# Nanobody recognition of a Pseudomonas phage tail assembly chaperone-like protein

Target, a phage tail assembly chaperone-like domain-containing protein from Pseudomonas: MQWARVENGAVVETTDIDPDERFHPDLFWQSCPVDVRPGWVLIDGEFVALSESPPSERADAERVWRNTELLSTEWLITRHRDEQDLAQDTTLTMEQFSELLGYRKALRDWPQSERFPDSQYRPLAPPWIAEQTQ

Starting nanobody: QVQLQESGGGLVQAGGSLRLSCAASGTISGFIYYGWYRQAPGKERELVAGIYGYGHTLYADSVKGRFTISRDNAKNTVYLQMNSLKPEDTAVYYCAVKLLINLAGIKIEQYWGQGTQVTVSS

In silico complex, binder last:
């Protein structure tokens, strides 16, 4: 038998030891299936793993993520092309800009990928992008 | 839909200053870019200044050191401070805003103001 401690609708801890023998009455425990893990949520009396959402919900979430990434990187494209149009030195190197275009292409193609909507297989951002968000 | 309203243009003597404002209104969820462009008679519209991302700025070489772009995100307003004006700065000045208008379809659109005339006399 497993027990889950739930805070704000989310499982924060599990135990196989009966919590009635615990010393902290302020903690709330309830019985749960043995496959429940921290990070699951309690919805209408059922424990639900967010990673096991229905396929249509996972696909929608992945499209929102992909679109948000495209939006958040658009200004890098706009700035680079404006720098080129002004015939000025660009902030991104030619290699970095090529990587950015490749990343954004992978984002646009993500919904057609064989692994979509598995978030573990999302396109990976070039690591230098984080330095631009300051 | 988004509307842009420029103000602050006019007639000024060489060496003088003007401050252009561009206020954005309508259904606005976010902005990618603000820019100022200008178009003199018989010439193509050209970028004058842009402000990007977290406040990165870019200026045409002809205005560096004289013009300053800035924004007030709380007012959805972008400004262009123009100092040491020259007759060559005479043009209609347009503000532009770039935003994503359809997140699901990834559509990018650039909106333009009506333009404001700046005339610099010698």
């Amino acid at each position: 038998m497993q027990w889950a401690r739930v805070e704000n609708g989310a499982v924060v801890e599990t135990t196989d030891i009966d919590p009635d023998e615990r010393f902290h009455p302020d903690l709330f425990w309830q019985s749960c299936p043995v496959d429940v893990r921290p990070g699951w949520v309690l919805i209408d009396g059922e424990f639900v793993a967010l990673s096991e959402s229905p396929p249509s919900e996972r696909a929608d979430a992945e499209r929102v993520w992909r679109n948000t990434e495209l939006l958040s990187t658009e200004w890098l494209i706009t700035r680079h092309r404006d720098e080129q149009d002004l015939a000025q030195d660009t902030t991104l190197t030619m290699e970095q800009f090529s990587e950015l275009l490749g990343y954004r292409k992978a984002l646009r193609d993500w919904p057609q990928s064989e692994r979509f909507p598995d978030s573990q297989y999302r396109p990976l951002a070039p690591p230098w992008i984080a330095e631009q968000t300051q | 839909q988004v509307q842009l309203q420029e103000s602050g243009g006019g007639l000024v003597q060489a060496g003088g200053s003007l401050r252009l404002s561009c206020a954005a209104s309508g259904t606005i969820s976010g902005f990618i870019y603000y820019g100022w462009y200008r178009q003199a008679p018989g010439k193509e519209r050209e970028l004058v200044a842009g402000i990007y991302g977290y406040g990165h700025t870019l200026y045409a070489d002809s205005v560096k050191g004289r013009f300053t772009i800035s924004r007030d995100n709380a007012k959805n307003t972008v400004y262009l401070q123009m100092n040491s004006l020259k007759p060559e700065d005479t043009a209609v000045y347009y503000c532009a805003v770039k935003l994503l208008i359809n997140l699901a379809g990834i559509k990018i659109e650039q909106y333009w103001g009506q333009g404001t005339q700046v005339t610099v006399s010698s």

The site is mostly helical. Target residues L70, L71, W75 and L86 offer hydrophobic surface among the polar N67 and T78 and the charged E74, R79, D82 and E83. Q88 and the C-terminal Q132 to Q134 complete it.

All structures and effects on binding described here come from computation, not experiment. Numbering runs sequentially along each chain, without an antibody scheme. Each step makes substitutions in the reference, the best nanobody so far.

## Step 1: Y52Q/K98S

With Y52Q/K98S, predicted affinity is far lower. In the reference, Y52 of CDR2 lies against target W75, T78 and R79 and hydrogen-bonds to D82. K98 of CDR3 forms a salt bridge with target E74 and a hydrogen bond to T78. The variant cannot be placed reliably, perhaps for want of the ring, the charge or both.

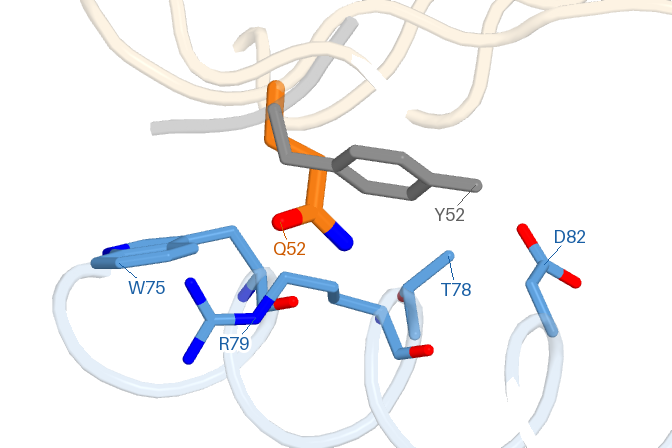
Y52Q laid onto the reference pose near target W75, T78, R79 and D82, with the old side chain gray, the new one orange and target residues blue. Only one of the repeated predictions is pictured each time, with dashes for its possible hydrogen bonds; the text follows the consensus of the predictions, so the two can differ.

## Step 2: G30N/I106M

G30N/I106M is a better predicted binder. In CDR1, G30 has no steady contact, whereas N30 meets target L71. In CDR3, M106 keeps isoleucine's contacts with target N67 and L70 and also reaches L71, as suits a longer, flexible hydrophobic chain. Fuller coverage of L71 plausibly explains the gain, and both substitutions enter the reference.

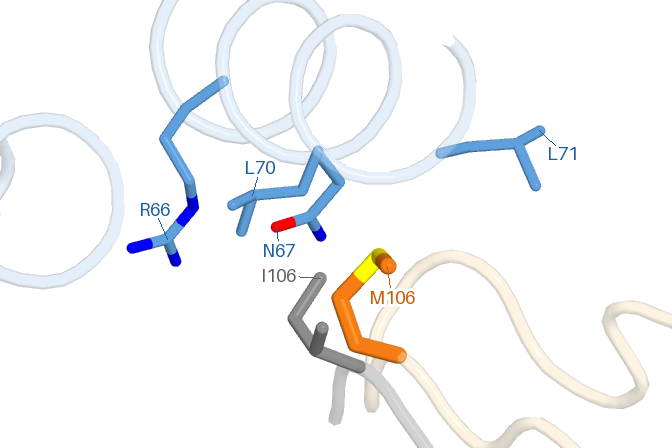
I106M with target R66, N67, L70 and L71.

## Step 3: I28L/L100V/I101V

I28L/L100V/I101V leaves predicted affinity about the same. Binder positions 28 (CDR1) and 101 (CDR3) lack steady contacts before and after. V100 touches target L71 as L100 does, and binder L103 now joins it there. These conservative exchanges seem to preserve the hydrophobic contact, and none is retained.

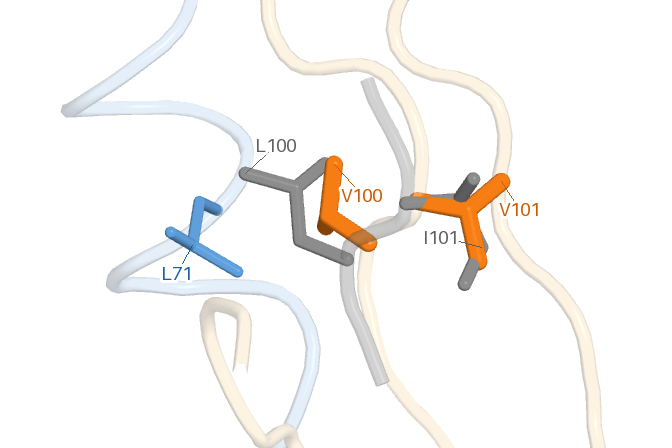
L100V and I101V with target L71.

## Step 4: Y54I/T57L

The CDR2 pair Y54I/T57L comes out behind in the prediction. Y54 spans target W75, T133 and Q134, while the smaller I54 only grazes T133. Binder position 57 stays clear of the target with either residue. Lost contact at 54 may be responsible, though T57L could affect the loop indirectly.

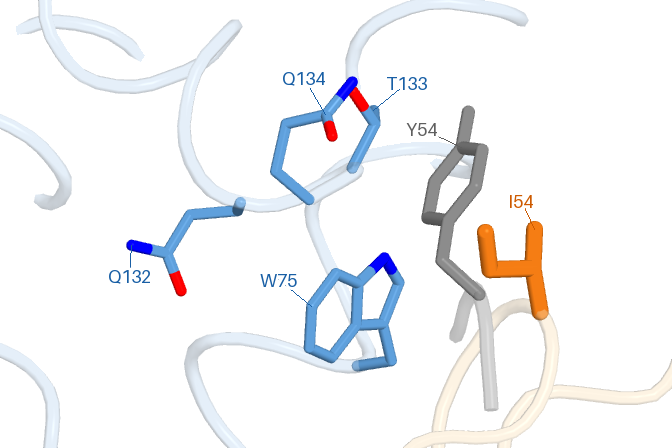
Y54I with target W75, Q132, T133 and Q134.

## Step 5: L58K/Y59F

L58K/Y59F is expected to reduce affinity sharply. In CDR2, L58 rests against target D82, E83 and L86, and Y59 hydrogen-bonds to target Q88 through its backbone, as phenylalanine also could. The variant has no dependable binding mode. Suspicion falls on lysine: despite the nearby acids, its charge may be costly to bury beside L86.

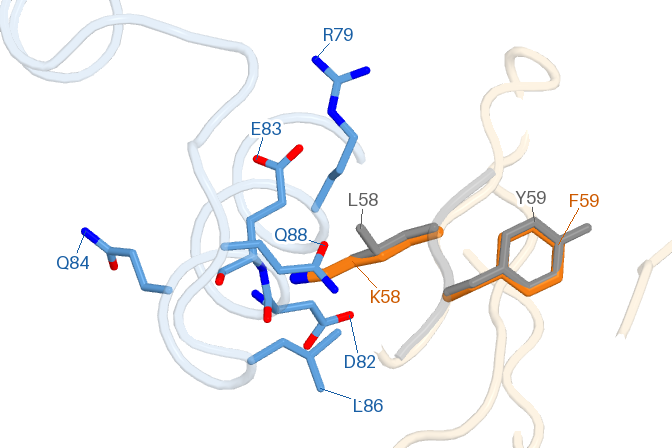
L58K and Y59F laid onto the reference pose near target R79, D82, E83, Q84, L86 and Q88.

## Step 6: Y54E/I108T

Y54E/I108T gives a poorer predicted binder. E54 keeps target T133 but loses tyrosine's contacts with W75 and Q134. In CDR3, I108 lies against target E74, which T108 hardly reaches. Both substitutions trade nonpolar surface for a smaller polar group, and either could account for the decline.

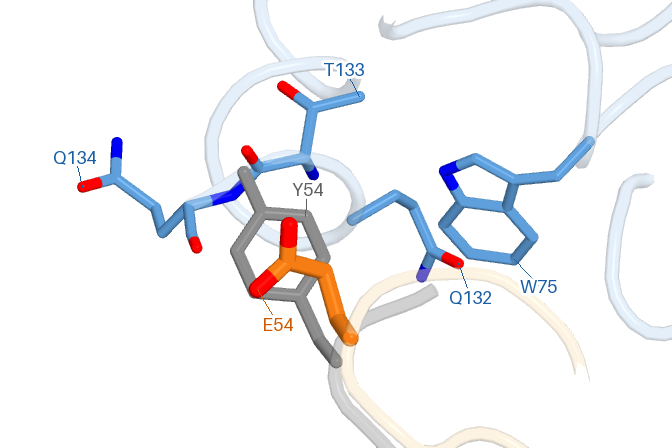
Y54E with target W75, Q132, T133 and Q134.

## Step 7: Y33S/Y54I/H56P

Y33S/Y54I/H56P comes out ahead in the prediction and becomes the reference. In CDR1, S33 keeps little of tyrosine's contact with target T78, and in CDR2, I54 touches only Q134. P56 stays against target W75 but gives up histidine's hydrogen bonds to R79 and the Q132 backbone.

These diminished contacts do not explain the gain, although proline might stiffen the loop favorably. Y54I also appears in step 4, so its effect either depends on context or is outweighed by its partners.

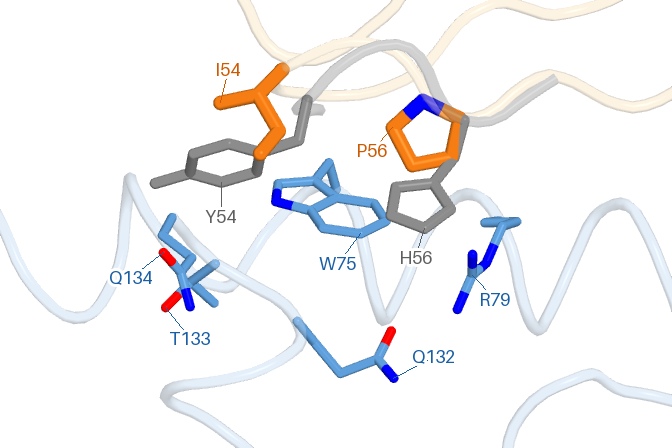
Y54I and H56P with target W75, R79, Q132, T133 and Q134.

## Step 8: Y52S/P56D

Predicted affinity is much lower for Y52S/P56D, and no trustworthy complex emerges. Serine is too small to replace the Y52 ring along target W75, T78, R79 and D82. Aspartate puts a charge where P56 meets target W75. Either could unsettle CDR2.

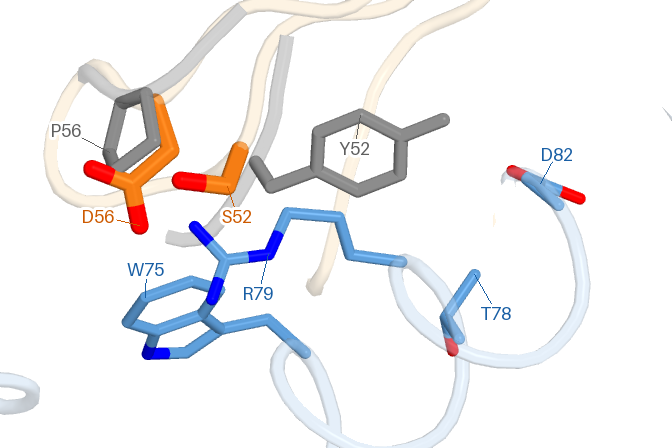
Y52S and P56D laid onto the reference pose near target W75, T78, R79 and D82.

## Step 9: N30L/P56T/L58M

N30L/P56T/L58M is a far poorer predicted binder. L30 still touches target L71, and M58 keeps leucine's contacts with target D82, E83 and L86. T56 meets target R79 in place of W75. Losing proline's rigidity or its W75 contact may matter, but such modest contact changes do not account for so large a drop.

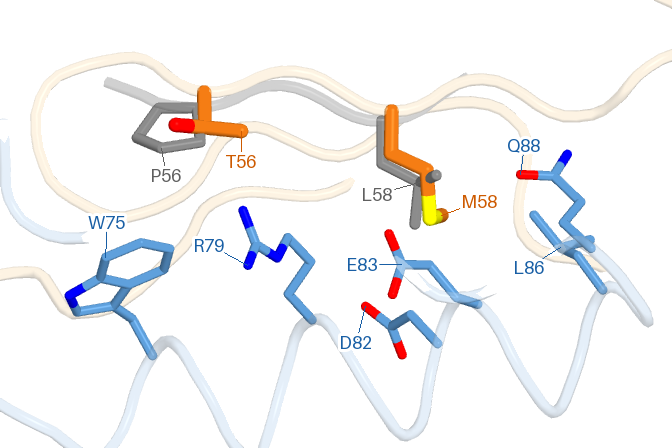
L58M and P56T with target W75, R79, D82, E83, L86 and Q88.

## Step 10: F31I/I108F

F31I/I108F is expected to enhance affinity, and both substitutions are carried forward. Position 31 in CDR1 has no steady contact either way. F108 keeps isoleucine's contact with target E74 and extends to L71, so its broad ring is the likelier contributor.

The surroundings shift too. Contacts missing from the preceding reference appear: binder I54 with target W75, M106 with L71, and the K98 salt bridge with E74. Binder L100 leaves L71, and L103 loses its backbone hydrogen bond to target N67.

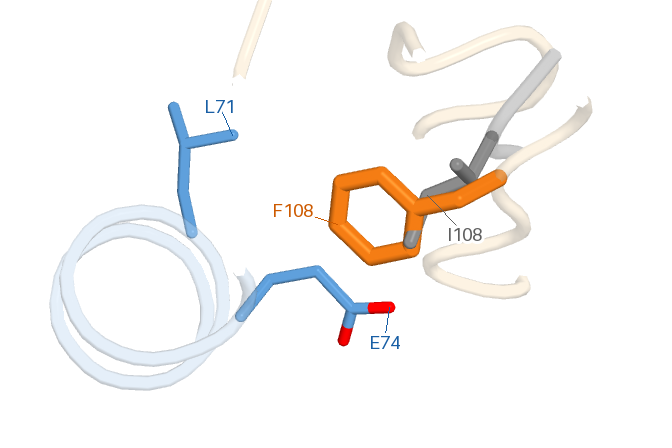
I108F with target L71 and E74.

## Step 11: I32F/Y59I/L103I

For I32F/Y59I/L103I, predicted affinity is lower. In CDR1, F32 meets target E74 and W75 just as I32 does. I59 preserves the backbone bond to target Q88, and binder position 103 still only brushes N67. Binder A60 even gains contact with target L86, so the contacts leave the decline unexplained.

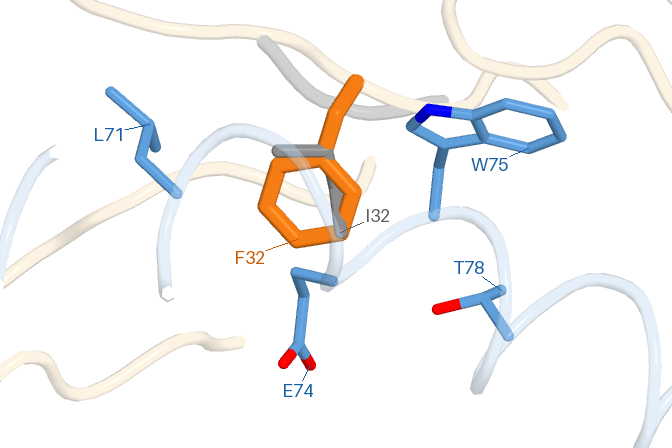
I32F with target L71, E74, W75 and T78.

## Step 12: Y52E/K98H/M106V

Y52E/K98H/M106V falls far behind in the prediction, with no reliable placement. Glutamate would bring negative charge to where Y52 bonds with target D82. Histidine, short and mostly neutral, is a weak stand-in for K98 opposite target E74. Valine lacks the reach of M106 across target N67, L70 and L71. Any of these could contribute.

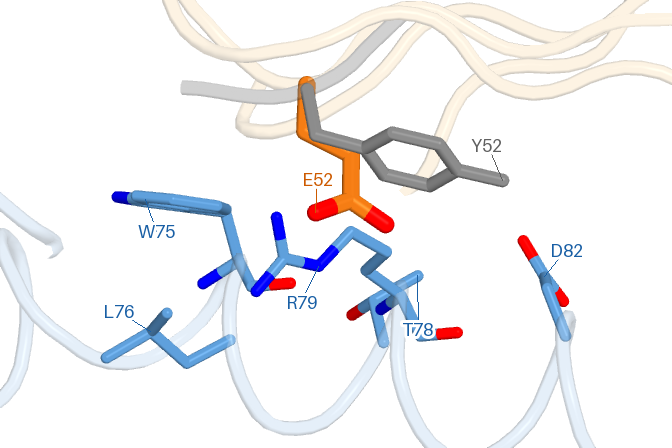
Y52E laid onto the reference pose near target W75, L76, T78, R79 and D82.

## Step 13: Y52G/P56D

Y52G/P56D is expected to reduce affinity greatly, and the binding mode becomes uncertain. Glycine removes the side chain that covers the target helix from W75 to D82, while aspartate again displaces proline beside W75. Because step 8 shares P56D, the two positions cannot be judged separately.

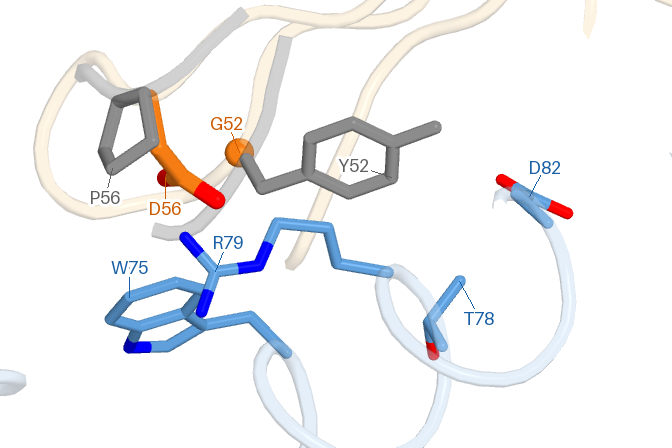
Y52G and P56D laid onto the reference pose near target W75, T78, R79 and D82.

## Step 14: Y52W/I54V

Y52W/I54V is a much poorer predicted binder, without a convincing complex. Valine only trims I54, which touches target W75 and T133. Tryptophan is bulkier than Y52 and lacks the hydroxyl suited to target D82. If it is the cause, aromatic character alone is insufficient here.

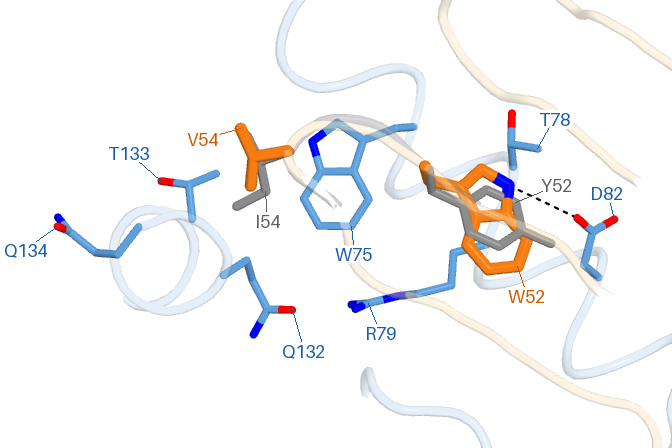
Y52W and I54V laid onto the reference pose near target W75, T78, R79, D82, Q132, T133 and Q134.

## Step 15: Y52N/I54N

With Y52N/I54N, predicted affinity is again far lower, and the nanobody finds no well-defined position. Both original residues lie against target W75. Small polar amides would probably cover its indole poorly, and N52 may be too short to reach target D82.

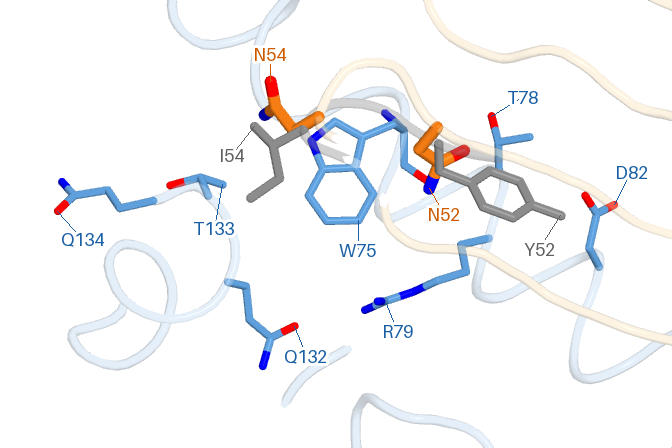
Y52N and I54N laid onto the reference pose near target W75, T78, R79, D82, Q132, T133 and Q134.

## The resulting nanobody

The best design is the reference from step 10, G30N/F31I/Y33S/Y54I/H56P/I106M/I108F. It is a far better predicted binder than the start, and its interface is modelled with confidence.

Final sequence: QVQLQESGGGLVQAGGSLRLSCAASGTISNIISYGWYRQAPGKERELVAGIYGIGPTLYADSVKGRFTISRDNAKNTVYLQMNSLKPEDTAVYYCAVKLLINLAGMKFEQYWGQGTQVTVSS

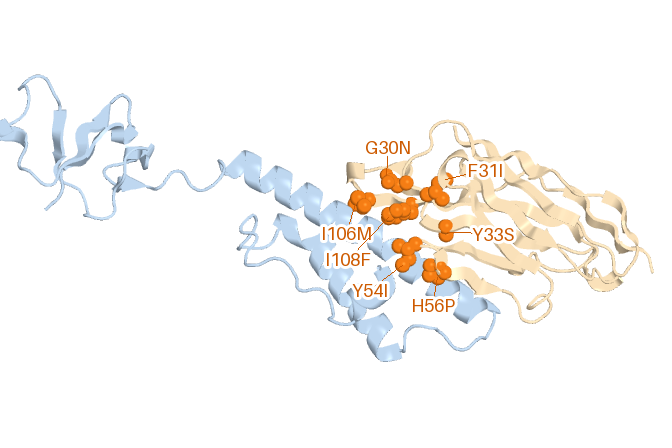
The final complex, with the target pale blue, the nanobody pale orange and side chains that differ from the start as orange spheres.

## What this target wants from a binder

The predictions favor tyrosine at binder position 52, with its ring along target W75, T78 and R79 and a hydrogen bond to D82. Every variant replacing it loses a reliable pose, although each carries other substitutions too. Binder I32, I54 and P56 supply compact nonpolar surface around W75.

Near target L71, the predictions favor fuller coverage, from binder N30, the long M106 and the aromatic F108. Lysine at binder position 98 complements target E74 and T78. At the other end, framework L47 and CDR2 L58 cover target D82 and L86, while the Y59 backbone and framework D61 hydrogen-bond to Q88.

The changes to avoid, all inferred from combined substitutions, are replacing Y52 or K98, putting aspartate or threonine in place of P56, introducing lysine at 58, and making 108 small and polar.